# Nanobody variants against Immunity protein 50

Target, Immunity protein 50: MNVKVADILDENRVVVQVERNEFIAEWDGDKPERNESYAVEMDIDDELIWKTNICFSSENDNVIIQKDKGIKIVAKLDYNSEDNLATLKVYDSIVLIDIEGIKQDISNEWVEINCDSIRVSNINL

Starting nanobody (each chain numbered sequentially): QLQLVESGGGLVQAGGSMRLSCAASRNIANGVLGWHRQAPGKQRELVAKIYIGATYEADSVKGRFTISRDNTKNTVYLQMNSLKVEDTAVYYCAAFDLSLAEDYWGQGTQVTVSS

Backbone model:
């Protein structure tokens, strides 16, 4: 996905913009420049537990919201219980996640994730 | 336009404490706010930043300075403890408007730390 680095908070953290959403991401890669755009891979390093910090959502649009405590993500989930493969569609990107305690297949259903951090990795071009 | 007004500066003994305040003329909850300082003959440097859910303090002041905000008063604070003579500088409040990609600066407040 393409993100704009709106500001640099410290050595490891940036404020990124995706669409009209701003949130803090941990930056993995060479130091970014303020107000520059980068192609990145997104990861959620939090331990995701079904019905604890990831659950079905009544919202039907992608959003990433920075909160005082953590980050809310709304995205479409595909989960296949046979291979334990979970994927999120976040805007134009696919994000692989691990979910504990999920026991049903899910096909393109909206979920809400509440996590502590998002990591973005600069894709070298 | 956004206006930023600093207050709380002055003269303080080394080892002492001081709190700076910065009042904003409008709501800045979705901005990156901060404090910078400029010592005589030196370049302006970042001291601290605050955003929703995160703070940063520069290594030179970490553990001694704390940035905070009160959104109900549109005010950002810098609590300065264990002050050193090398902390003597003009301290500037800054706000970065994420939507406009524009920086706004206060007029600055003098902090003088005497030995």
């Amino acid at each position: 996905m393409n993100v704009k680095v709106a500001d640099i908070l410290d050595e490891n953290r940036v404020v990124v913009q995706v669409e009209r959403n701003e949130f803090i991401a941990e930056w993995d890669g060479d130091k970014p420049e303020r107000n520059e755009s980068y192609a990145v891979e997104m990861d959620i390093d939090d331990e995701l537990i079904w019905k604890t910090n990831i659950c079905f959502s009544s919202e039907n649009d992608n959003v990433i919201i920075q909160k005082d405590k953590g980050i809310k993500i709304v995205a479409k989930l595909d989960y296949n219980s046979e291979d334990n493969l979970a994927t999120l569609k976040v805007y134009d990107s696919i994000v692989l996640i691990d979910i504990e305690g999920i026991k049903q297949d899910i096909s393109n259903e909206w979920v809400e994730i509440n996590c502590d951090s998002i990591r973005v990795s600069n894709i070298n071009l | 336009q956004l206006q930023l007004v600093e207050s709380g500066g002055g003269l303080v003994q080394a080892g002492g404490s001081m709190r700076l305040s910065c009042a904003a003329s409008r709501n800045i909850a979705n901005g990156v706010l901060g404090w910078h300082r400029q010592a005589p003959g030196k370049q302006r440097e970042l001291v601290a930043k605050i955003y929703i859910g995160a703070t940063y303090e520069a290594d030179s002041v970490k553990g001694r300075f704390t940035i905070s905000r009160d959104n109900t008063k549109n005010t950002v604070y810098l609590q300065m403890n264990s002050l050193k003579v090398e902390d003597t500088a003009v301290y500037y409040c800054a706000a970065f408007d994420l939507s406009l990609a524009e920086d706004y600066w206060g007029q600055g407040t003098q902090v003088t730390v005497s030995s």

All structures and binding outcomes here are predictions, with no experimental measurements behind them.

## 1. Phe96 to Trp

Changing the nanobody's Phe96 to Trp, in CDR3, sharply reduces predicted binding. Phe96 lies against target Arg34, whereas the variant has no reliably modelled complex. The larger indole may not fit the space, and the starting design remains the current lead.

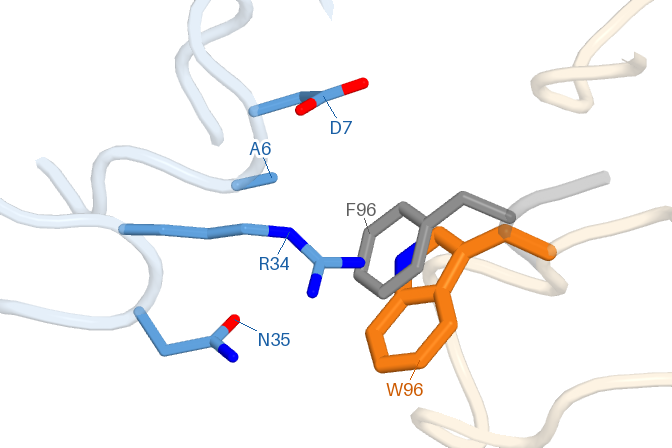
Phe96 to Trp, with the old side chain gray, the new one orange, and target Ala6, Asp7, Arg34 and Asn35 blue. Only one of the repeated predictions is pictured each time, with dashes for its possible hydrogen bonds; the text goes by what most predictions agree on, which may be fewer bonds.

## 2. Ala54 to Arg

With Ala54 to Arg in CDR2, predicted affinity falls steeply. The alanine only grazes target Leu9, Arg13 and Ile24. The variant's placement is uncertain, but a long cationic side chain could crowd this spot or repel Arg13.

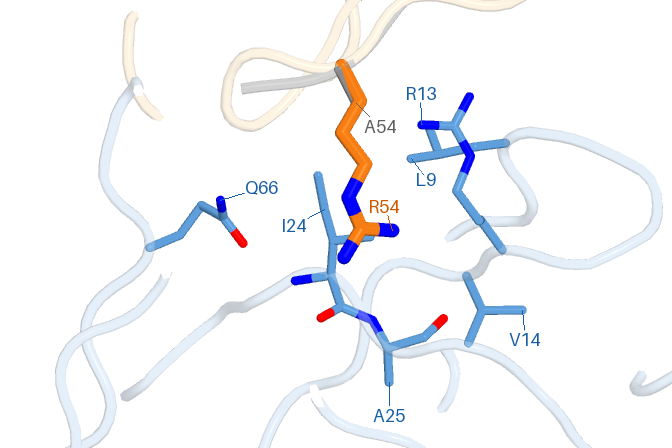
Ala54 to Arg, superimposed on the lead's pose near target Leu9, Arg13 and Ile24.

## 3. Asp103 to Ser

Asp103 to Ser, in CDR3, is predicted to be very harmful. The aspartate forms a salt bridge with target Arg34, and no convincing complex emerges with serine. Loss of the negative charge is the likely cause.

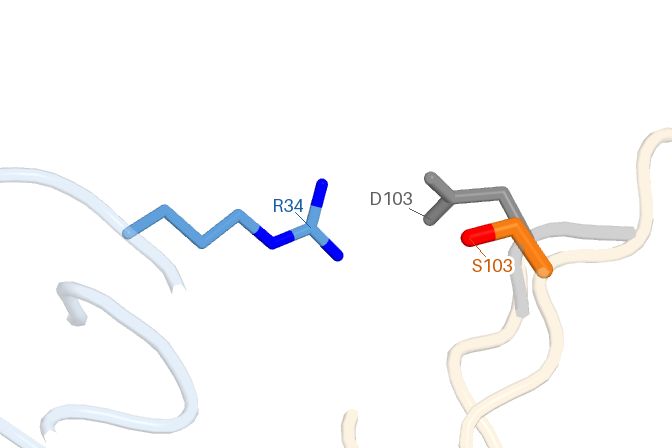
Asp103 to Ser, overlaid on the lead's pose beside target Arg34.

## 4. Asp103 to Gln

Predicted binding is greatly reduced by Asp103 to Gln. Glutamine is longer than serine and can hydrogen-bond, yet this variant also lacks a dependable pose. Polarity alone apparently cannot replace the charge pairing with target Arg34.

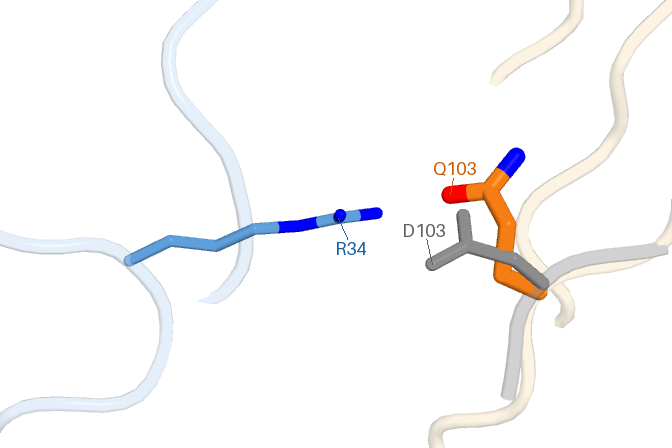
Asp103 to Gln beside target Arg34, placed on the lead's pose.

## 5. Lys49 to Asn and Gly53 to Thr

Two CDR2 mutations, Lys49 to Asn and Gly53 to Thr, together reduce predicted binding. Lys49 makes a salt bridge with target Asp7 and a hydrogen bond to the backbone of target Ile8, while Gly53 skims target Ile24, Gln66, Lys67 and Asp68. A short, neutral asparagine probably cannot do the lysine's work, but the new pose is uncertain and the two effects cannot be separated.

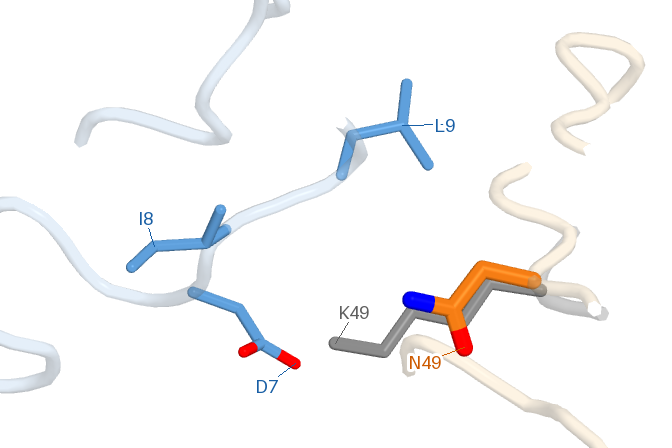
Lys49 to Asn, with target Asp7, Ile8 and Leu9.

## 6. Tyr51 to Thr

Predicted affinity falls a long way with Tyr51 to Thr in CDR2. The tyrosine rests on Val15 and Ile24, a hydrophobic patch on the target's strands. Threonine is probably too small to cover it, and the variant finds no clear binding mode.

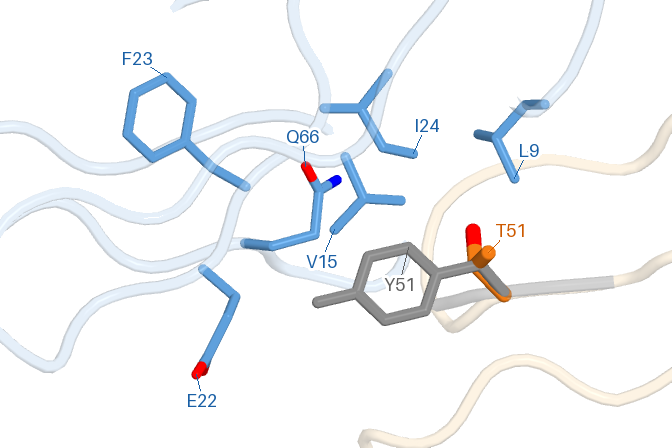
Tyr51 to Thr, superimposed on the lead's pose near target Leu9, Val15 and Ile24.

## 7. Val32 to Tyr

In CDR1, Val32 to Tyr strongly reduces predicted binding. The compact valine sits against target Asp7, the partner of the nanobody's Lys49. A bulky ring might disturb that arrangement, although the modelled complex is too uncertain to show how.

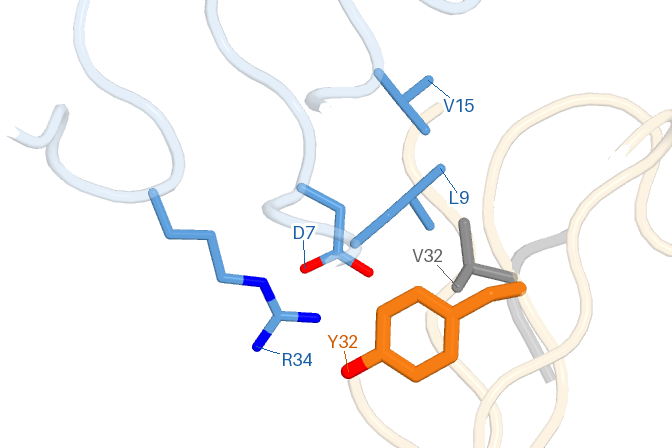
Val32 to Tyr on the lead's pose, with target Asp7, Leu9, Val15 and Arg34.

## 8. Tyr51 to His

Tyr51 to His is predicted to be highly harmful. No trustworthy interface replaces the tyrosine's packing against target Val15 and Ile24. Histidine is aromatic but smaller and more polar, which may make it a poor match for those aliphatic side chains.

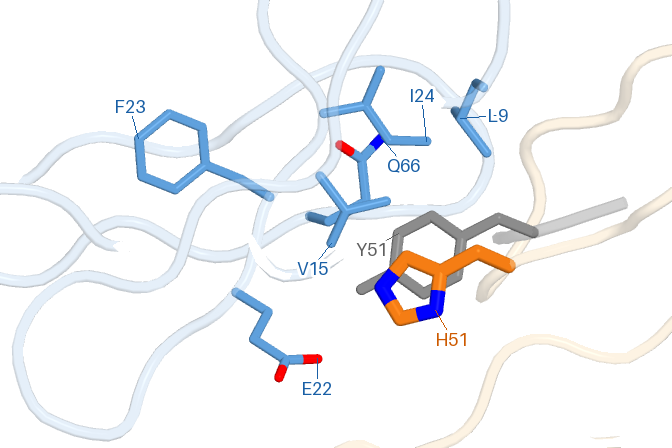
Tyr51 to His among target Leu9, Val15, Ile24 and Gln66.

## 9. Tyr51 to Trp and Asp103 to Arg

When Tyr51 to Trp is combined with Asp103 to Arg, predicted affinity falls sharply. Arginine puts a like charge where aspartate paired with target Arg34, and tryptophan adds bulk over target Val15 and Ile24. The variant cannot be placed reliably. Charge reversal could explain the whole loss, so we learn little about tryptophan itself.

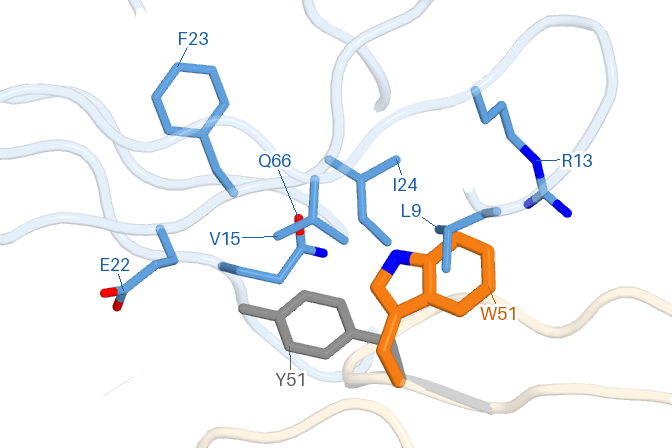
Tyr51 to Trp, overlaid on the lead's pose near target Leu9, Val15 and Ile24.

## 10. Lys49 to Ile

Mutating Lys49 to Ile leaves predicted binding much reduced. A hydrocarbon side chain can neither pair with target Asp7 nor donate a hydrogen bond to the target's Ile8 backbone. The pose becomes doubtful, and this single mutation suggests that the lysine's amino group is an important anchor.

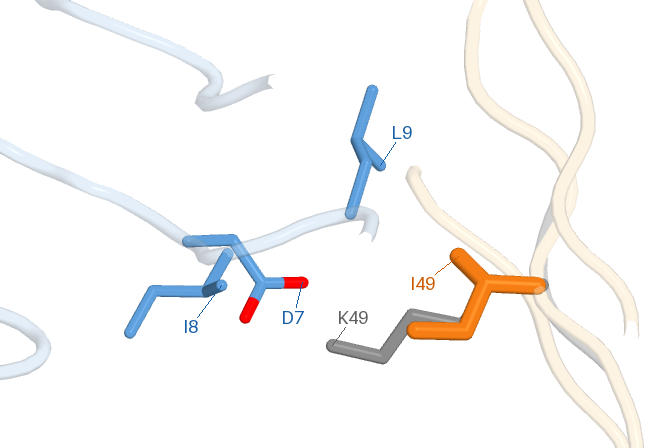
Lys49 to Ile, placed on the lead's pose beside target Asp7, Ile8 and Leu9.

## 11. Ala54 to Asp

Predicted affinity falls with Ala54 to Asp. An acid might be expected to suit nearby target Arg13, but no well-defined complex results. Since both charges fare worse than alanine, the space beside target Leu9 and Ile24 may prefer something small and nonpolar.

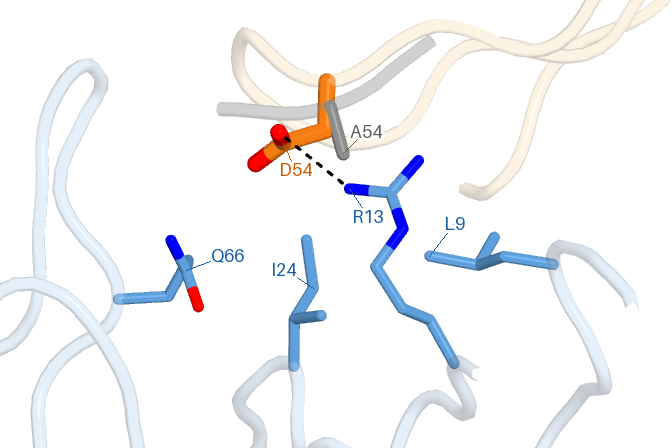
Ala54 to Asp, with target Leu9, Arg13, Ile24 and Gln66.

## 12. Tyr56 to Val and Phe96 to Leu

Pairing Tyr56 to Val in CDR2 with Phe96 to Leu in CDR3 is predicted to be harmful. In the current lead, Tyr56 leans on target Asp10 and Phe96 on target Arg34. Branched aliphatic groups may substitute poorly for flat rings, but the new contacts are unresolved and either mutation could be responsible.

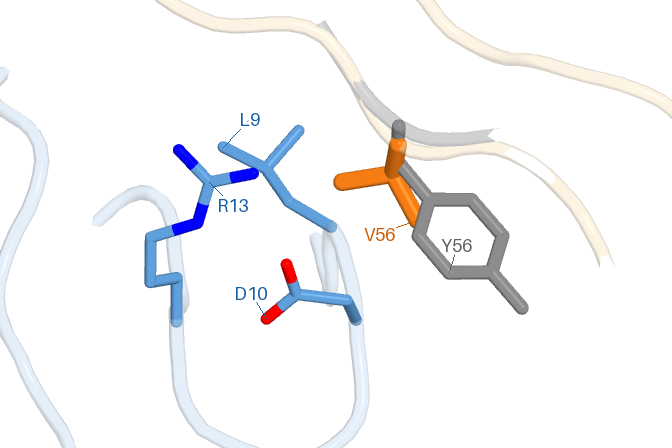
Tyr56 to Val, superimposed on the lead's pose near target Leu9, Asp10 and Arg13.

## 13. Tyr56 to Asn

Tyr56 to Asn greatly reduces predicted binding. The ring that covered target Asp10 is gone, and the nanobody has no settled position. A small amide presumably offers too little packing surface here.

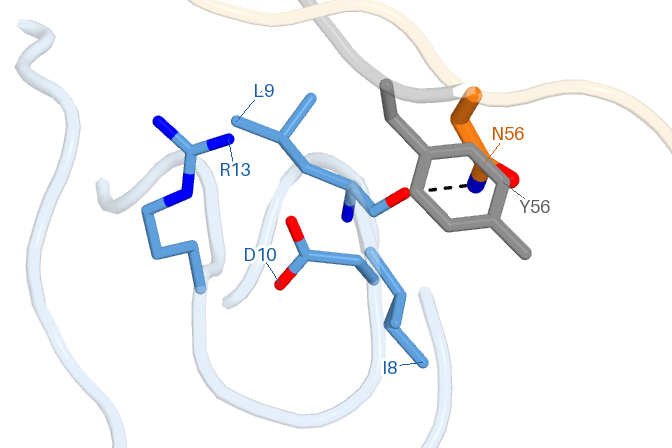
Tyr56 to Asn beside target Ile8, Leu9, Asp10 and Arg13.

## 14. Val32 to Tyr and Phe96 to Ser

For Val32 to Tyr together with Phe96 to Ser, predicted affinity falls heavily. The original residues contact target Asp7 and Arg34 respectively, and the variant gives no credible pose. Tyr32 was already very damaging alone, so the serine's share is unknown. The starting design is still the current lead.

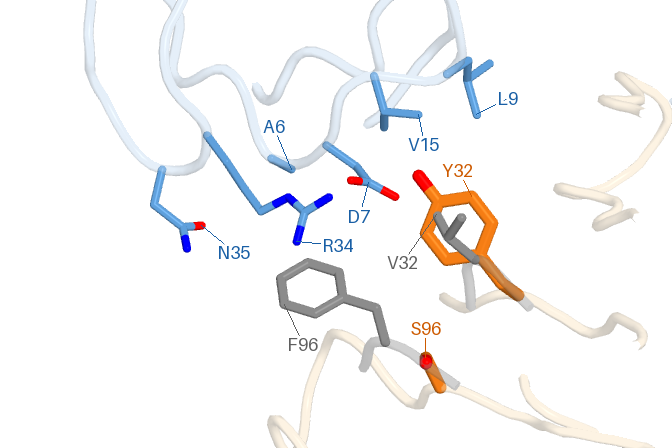
Val32 to Tyr and Phe96 to Ser, with target Ala6, Asp7, Leu9 and Arg34.

## 15. Phe96 to His

With Phe96 to His, predicted binding is greatly improved. Histidine keeps the packing against target Arg34, adds packing against target Asp7, and hydrogen-bonds to both Arg34 and the backbone of target Ala6. Elsewhere, Val32 now touches target Leu9, and Leu98 in CDR3 trades target Val15 for Ala6.

The imidazole seems to suit this polar site because it keeps a compact, flat face while supplying hydrogen-bonding nitrogens that phenylalanine lacks. This variant becomes the current lead.

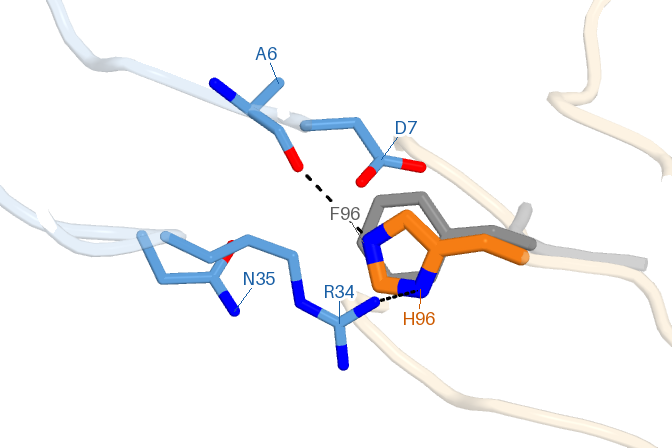
Phe96 to His among target Ala6, Asp7, Arg34 and Asn35.

## 16. Ile52 to Phe and Gly53 to Glu

Predicted affinity rises when Ile52 to Phe and Gly53 to Glu are added in CDR2. Phe52 lies against target Gln66 and Lys67, as isoleucine did. Glu53 presses against target Asp68, which glycine scarcely reached, although this brings two negative charges close. Tyr51 gains contacts with target Leu9 and Gln66, while Val32 loses Leu9. Leu98 regains target Val15 but gives up its backbone hydrogen bond to target Gln17.

Better packing may outweigh the repulsion, but neither mutation can be credited alone. Both join His96 in the current lead.

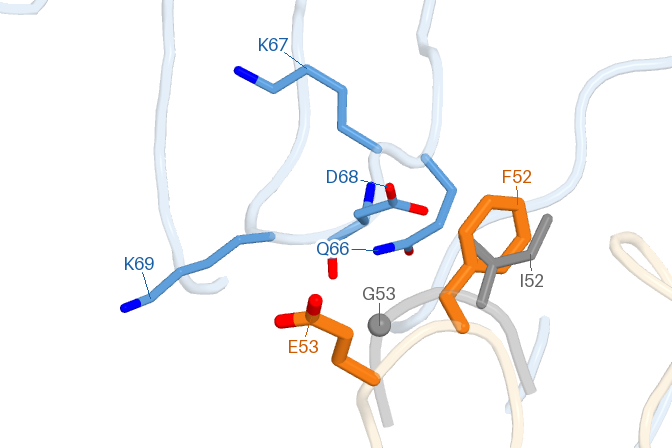
Ile52 to Phe and Gly53 to Glu, with target Gln66, Lys67, Asp68 and Lys69.

## 17. Gly31 to Asp

Gly31 to Asp, in CDR1, is predicted to be helpful. Neither residue makes a persistent contact with the target, so the contacts do not explain the gain. Replacing glycine might restrain the loop, but that is conjecture. The mutation is kept.

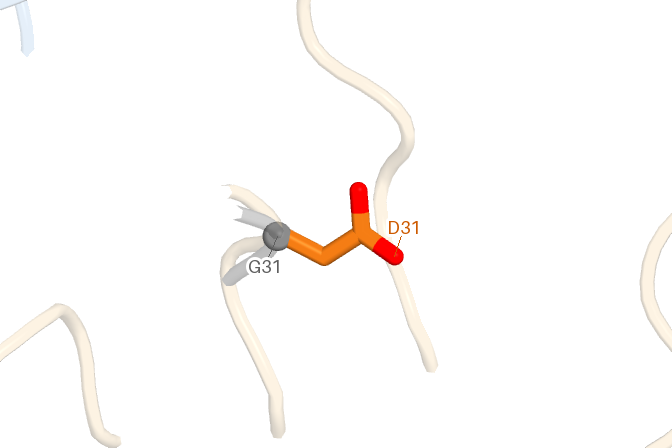
Gly31 to Asp, with no target residue near enough to be drawn.

## What the target wants from a binder

The best design overall carries Gly31 to Asp, Ile52 to Phe, Gly53 to Glu and Phe96 to His, and its predicted binding is greatly improved over the start, with a confidently modelled interface.

Final nanobody: QLQLVESGGGLVQAGGSMRLSCAASRNIANDVLGWHRQAPGKQRELVAKIYFEATYEADSVKGRFTISRDNTKNTVYLQMNSLKVEDTAVYYCAAHDLSLAEDYWGQGTQVTVSS

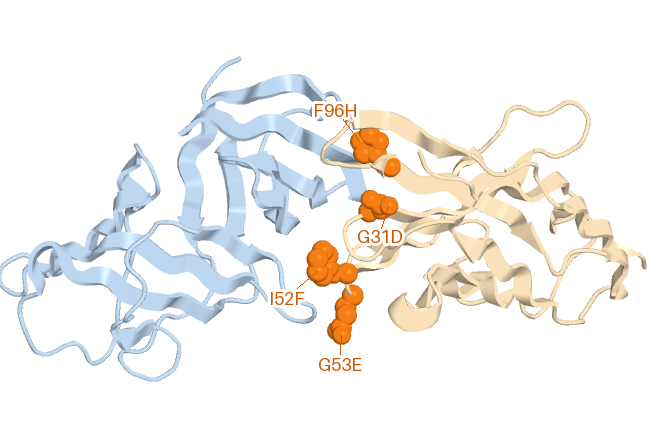
The final complex, with the target pale blue, the nanobody pale orange and the side chains that differ from the start as orange spheres.

The predictions favor two charged anchors on the binder: Lys49 for target Asp7 and the Ile8 backbone, and Asp103 for target Arg34. At position 96 they favor histidine, a small polar ring that both packs and hydrogen-bonds at the site formed by target Ala6, Asp7 and Arg34.

Tyrosine is preferred at 51, over target Leu9, Val15 and Ile24, and at 56, against target Asp10. Positions 32 and 54 do best with compact valine and alanine. Phe52 and Glu53 are favored as a pair beside target Gln66 to Asp68, and Asp31 for reasons that remain unclear. Thr55 makes a backbone hydrogen bond to target Arg13, and Leu98 contacts target Ala6, Val15 and Glu22, though neither position was varied.

The predictions argue against neutralizing either anchor, shrinking either tyrosine, charging position 54, or adding bulk at 32 or 96.